Engineer: The target is a rhodanese-like domain-containing protein from Lacticaseibacillus: MTRRYKQYGGEIDGAQFEETMRKAQVIDLRESRDFHKSHVMGARNVPYSQFKEKIVGLRKDLPIYMYDMTGAVSLRAARRFQKAGFTQIYWLKNGFDQWSGKTKSDRH

The starting nanobody, numbered sequentially along its chain, is: QVQLQESGGGLVQAGGSLRLSCAASGTIVSENGMGWYRQAPGKERELVAGILELGLTAYADSVKGRFTISRDNAKNTVYLQMNSLKPEDTAVYYCAVDPDDDDSDDPFAMYWGQGTQVTVSS

Analyst: All structures and outcomes here are computed predictions rather than measurements, and real binding may differ.

Engineer: What does P to I at position 107 do? This CDR3 proline rests against target Y48 and S49, with backbone hydrogen bonds to target Y48 and R76.

Analyst: Predicted binding is stronger, and the variant becomes the template. Isoleucine keeps both hydrogen bonds and lies against target Y48, F51 and R80. Its branched hydrophobic side chain probably covers surface that proline cannot reach.

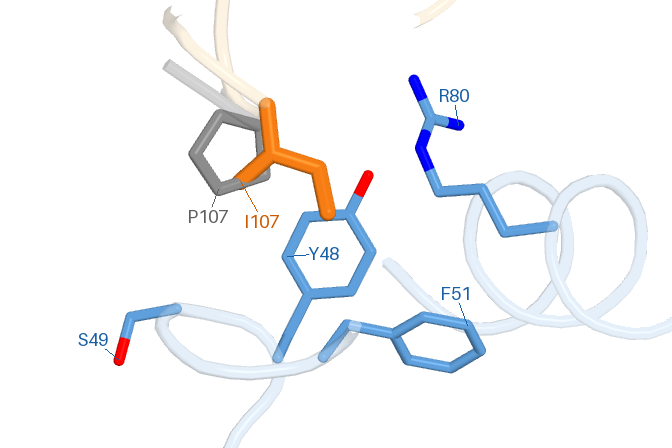
P to I at position 107, with the old side chain gray, the new one orange, and target Y48, S49, F51 and R80 blue. Here and below, any dashes link polar atoms that lie close in one sampled model; only those that persist from model to model count as bonds in the text.

Engineer: And L to I at position 52, in CDR2, where leucine contacts target L75 and R79?

Analyst: Predicted affinity is much lower, so leucine stays. No reliable binding arrangement emerges. Branching nearer the backbone may fit poorly in this particular template.

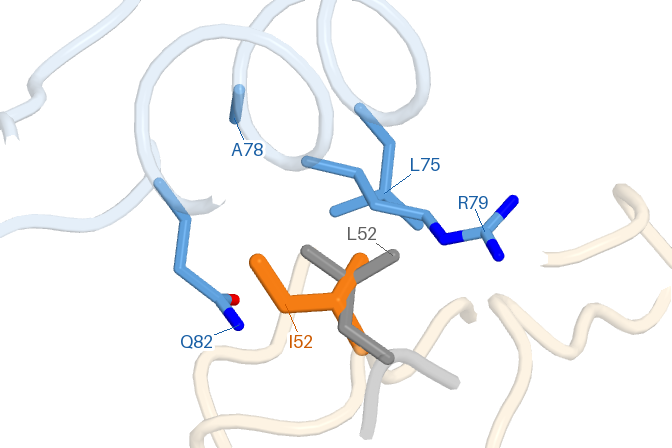
L to I at position 52, near target L75, A78, R79 and Q82.

Engineer: What about I to T at position 28, L to S at position 54 and A to F at position 109 together? I28 in CDR1 has no consistent contact, L54 in CDR2 touches target Q82, and A109 in CDR3 makes a backbone hydrogen bond to target R76.

Analyst: The variant is superior by the score, and all three mutations enter the template. T28 still lacks a steady partner, F109 keeps the backbone bond, and S54 hydrogen-bonds to target Q82. A hydroxyl plausibly suits that amide, but no single mutation can take the credit.

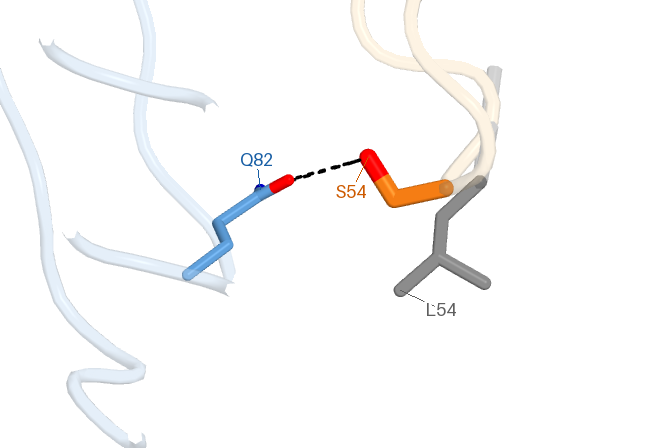
L to S at position 54, beside target Q82.

Engineer: Take G to I at position 33, S to K at position 54 and F to W at position 108. G33 in CDR1 grazes target R79, and S54 bonds to target Q82. F108 in CDR3 lies against target Y48 and S49, with a backbone bond to R76.

Analyst: This variant is predicted to bind far more weakly and is dropped. It cannot be placed confidently on the target. All three residues grow, so crowding is possible, though their effects cannot be separated.

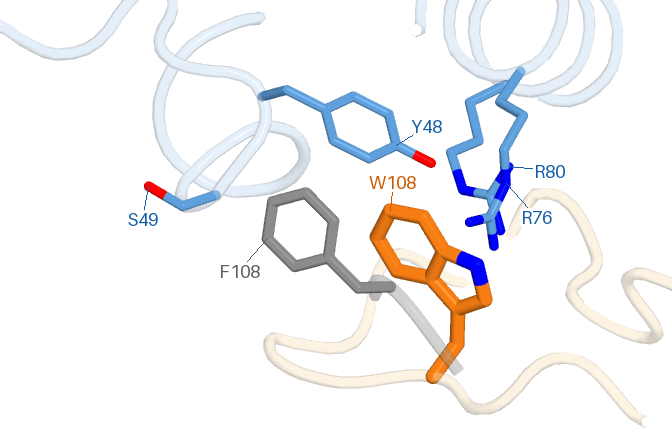
F to W at position 108, overlaid on the template's pose, with target Y48, S49, R76 and R80.

Engineer: How does L to I at position 52 fare on the current template? Leucine now touches target L75, A78 and R79.

Analyst: Predicted affinity is higher, and I52 joins the template. It sits against L75 and R79 on the target helix, contacts that do not explain the gain. The same mutation was strongly unfavorable before positions 28, 54 and 109 changed, so its effect appears to depend on the surrounding sequence.

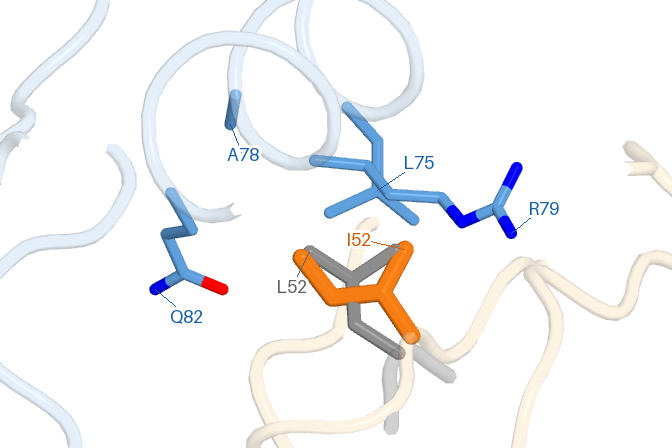
L to I at position 52, with target L75, A78, R79 and Q82.

Engineer: Binder D101, in CDR3, forms a salt bridge with target R80. What happens with D to Q at position 101?

Analyst: Predicted binding is much weaker, so the template keeps aspartate. Glutamine only brushes target R80. A neutral amide cannot form a salt bridge, which likely accounts for the loss.

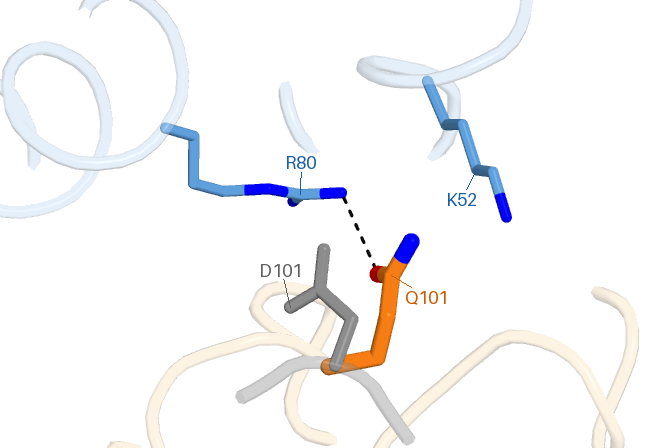
D to Q at position 101, near target K52 and R80.

Engineer: Consider I to L at position 52, S to R at position 54 and I to P at position 107. On the target, I52 touches L75 and R79, S54 bonds to Q82, and I107 contacts Y48 and R80 alongside its backbone bonds.

Analyst: The combination is far inferior by the score, and the template stands. L52 keeps the same partners, R54 has no stable contact, and P107 retains the backbone bonds but trades target R80 for S49. Undoing two earlier gains and losing a hydrogen bond may all contribute.

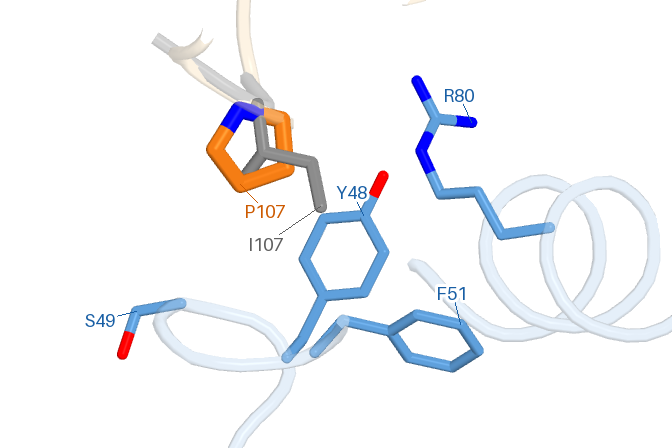
I to P at position 107, with target Y48, S49, F51 and R80.

Engineer: What about G to F at position 50? That CDR2 glycine makes only glancing contact with target L75.

Analyst: Predicted affinity is far lower, and glycine stays. The ring settles against target R76 and the binder shifts, losing the hydrogen bond from S54 to target Q82 and the backbone bond from F108 to target R76. There seems to be no room for the ring in the original arrangement.

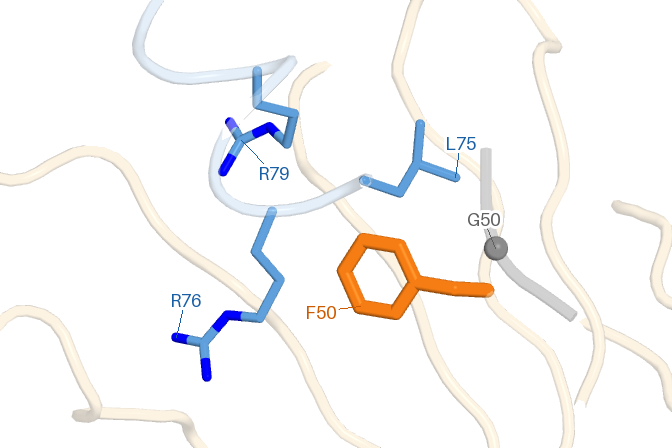
G to F at position 50, near target L75, R76 and R79.

Engineer: And E to Y at position 53? This CDR2 glutamate lies along target R79 and forms a salt bridge with it.

Analyst: The variant is predicted to bind much more weakly, so E53 remains. No dependable pose is found. Tyrosine can stack on arginine, but here the negative charge is probably what matters.

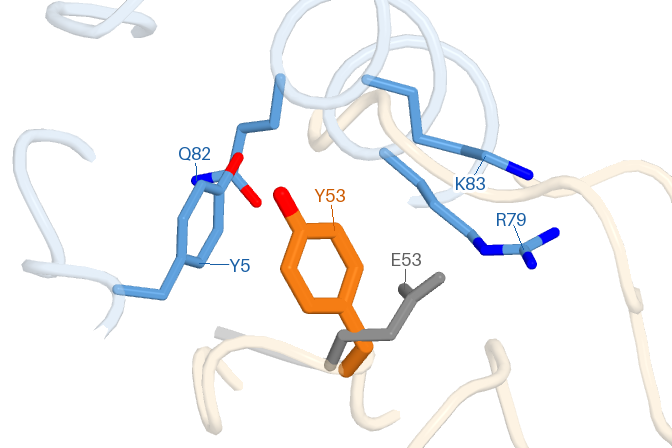
E to Y at position 53, overlaid on the template's pose, with target Y5, R79, Q82 and K83.

Engineer: Binder N32, in CDR1, just reaches target R79. What does N to T at position 32 do?

Analyst: Predicted affinity is about the same, and the template is unchanged. Threonine also just reaches target R79, so one small polar residue seems to serve as well as the other.

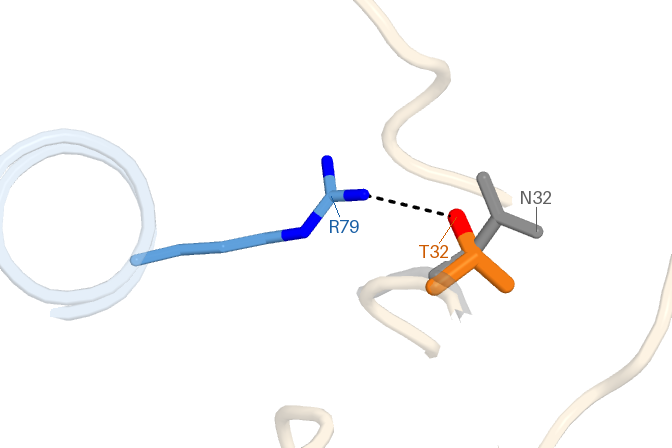
N to T at position 32, beside target R79.

Engineer: How about L to M at position 56, where the CDR2 leucine rests on W91 in a target strand?

Analyst: The two are roughly level by the score, so leucine stays. Methionine touches target G9 and L75 as well as W91. The cost of ordering a more flexible side chain may offset the added contact.

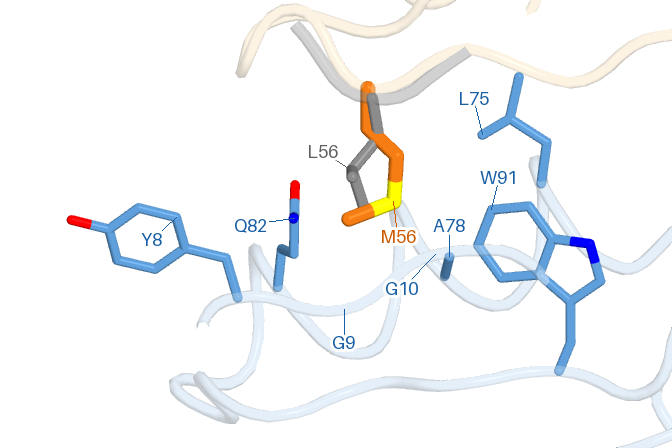
L to M at position 56, with target residues including G9, L75 and W91.

Engineer: Suppose I to S at position 52, D to N at position 101 and I to F at position 107 come together. On the target, the old side chains meet L75 and R79, R80, and Y48 and R80, respectively.

Analyst: Predicted binding is far weaker, and none is kept. The binder's placement is uncertain. Losing the charge at 101 echoes the glutamine variant, but reduced hydrophobic contact at 52 or extra bulk at 107 could also matter.

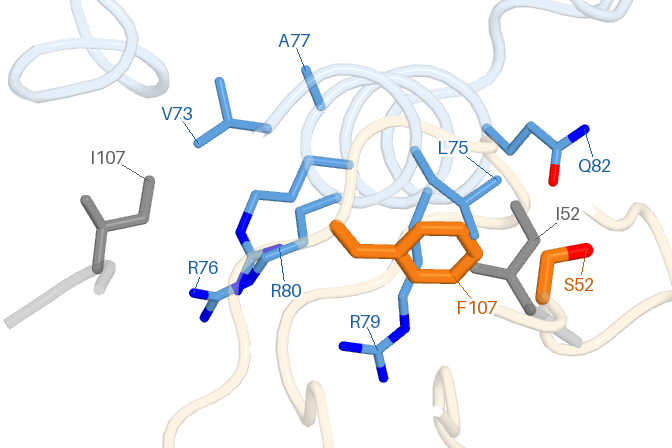
I to F at position 107 and I to S at position 52, overlaid on the template's pose, with target residues including L75, R76, R79 and R80.

Engineer: What about F to E at position 108? Phenylalanine covers target Y48 and S49 and makes a backbone bond to target R76.

Analyst: Predicted affinity is much lower, so F108 stays. Glutamate scarcely reaches target R76. Although I52 gains contact with target A78, D98 loses its packing against target R76 and its salt bridge to R80, and I107 also loses target R80. The ring likely helps seat CDR3, a job an extra acid cannot do even near arginines.

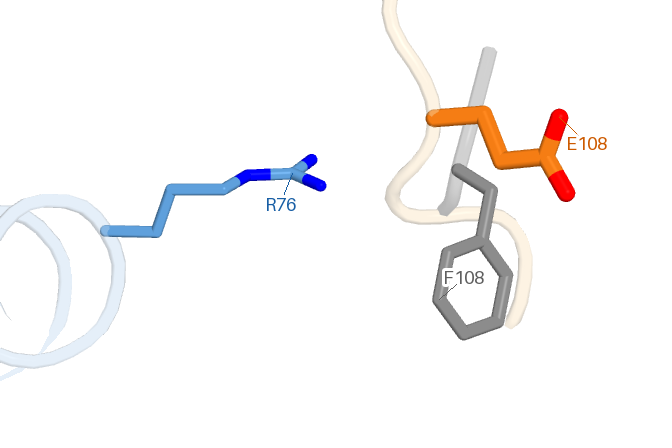
F to E at position 108, with the template overlaid on the new pose, beside target R76.

Engineer: Take G to Y at position 33, I to Y at position 51 and I to D at position 52. G33 grazes target R79, I51 in CDR2 grazes target L75, and I52 sits against both.

Analyst: By the score this is far inferior, and the template holds. No trustworthy complex is predicted. Two added rings may crowd the interface, and aspartate may suit target L75 poorly, but the causes are entangled.

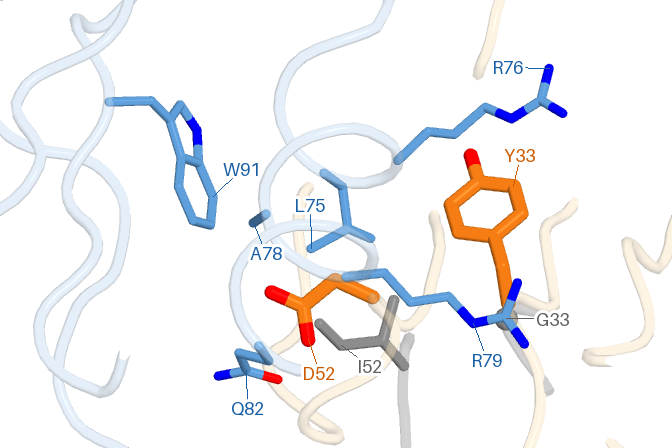
I to D at position 52 and G to Y at position 33, overlaid on the template's pose, with target residues including L75, R76 and R79.

Engineer: And G to V at position 33 alone, given glycine's light contact with target R79?

Analyst: It is predicted to bind far more weakly, so glycine remains. The pose is unresolved, as in the variants with isoleucine or tyrosine here. This position may need glycine's small size or its backbone freedom.

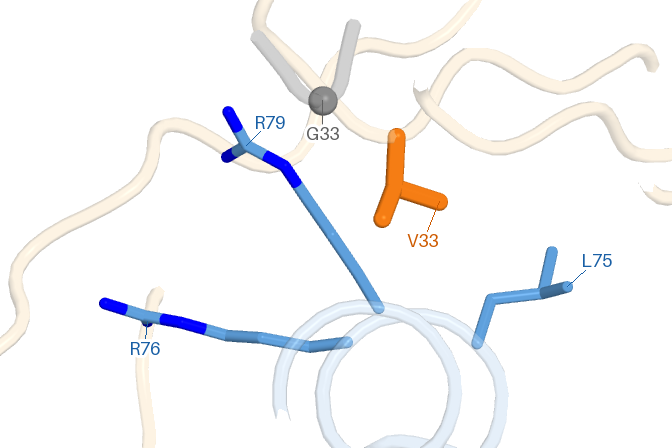
G to V at position 33, near target L75, R76 and R79.

Engineer: What does S to R at position 54 do by itself? Serine hydrogen-bonds to target Q82.

Analyst: Predicted binding is much weaker, and serine stays. The variant has no convincing placement. A long, positive side chain may be repelled near target R79, which would also fit the combinations carrying lysine or arginine here.

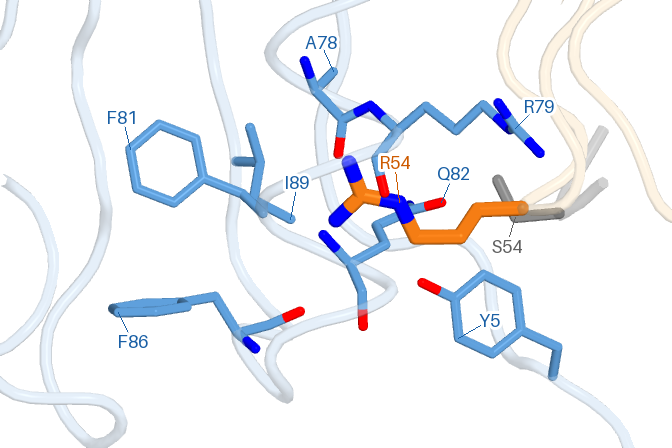
S to R at position 54, overlaid on the template's pose, with target residues including A78, R79 and Q82.

Engineer: Which design is best overall?

Analyst: It carries I to T at position 28, L to I at position 52, L to S at position 54, P to I at position 107 and A to F at position 109. Its predicted affinity is far higher than the starting nanobody's, and its interface is modelled with confidence.

Its sequence is: QVQLQESGGGLVQAGGSLRLSCAASGTTVSENGMGWYRQAPGKERELVAGIIESGLTAYADSVKGRFTISRDNAKNTVYLQMNSLKPEDTAVYYCAVDPDDDDSDDIFFMYWGQGTQVTVSS

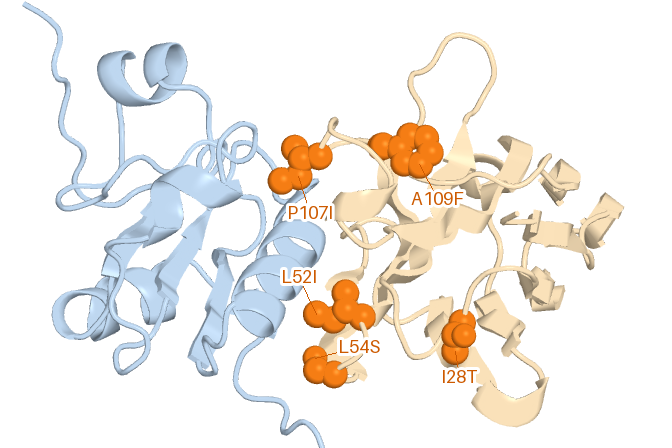
The whole final complex, with the target pale blue, the binder pale orange and the side chains that differ from the start as orange spheres.

Engineer: What does this target want from a binder?

Analyst: The predictions favor acidic side chains facing its basic helix. Binder E53 pairs with target R79, D98 with R76, R79 and R80, D100 with R79 and K83, and D101 with R80. Single mutations support the charges at 53 and 101, while the case for 98 and 100 rests on modelled contacts.

They also favor hydrophobic packing around those charges: binder I52 against target L75 and R79, I107 against Y48 and R80, an aromatic F108 against Y48 and S49, and leucine or methionine at 56 against W91. Binder positions 107 to 109 hold target R76 through backbone hydrogen bonds, and the small, polar S54 bonds to target Q82.

The predictions argue against replacing the glycines at 33 and 50 with bulky residues, neutralizing 53 or 101, putting a positive charge at 54, or exchanging the ring at 108 for an acid. Even a conservative mutation at 52 needs judging in the sequence that will carry it.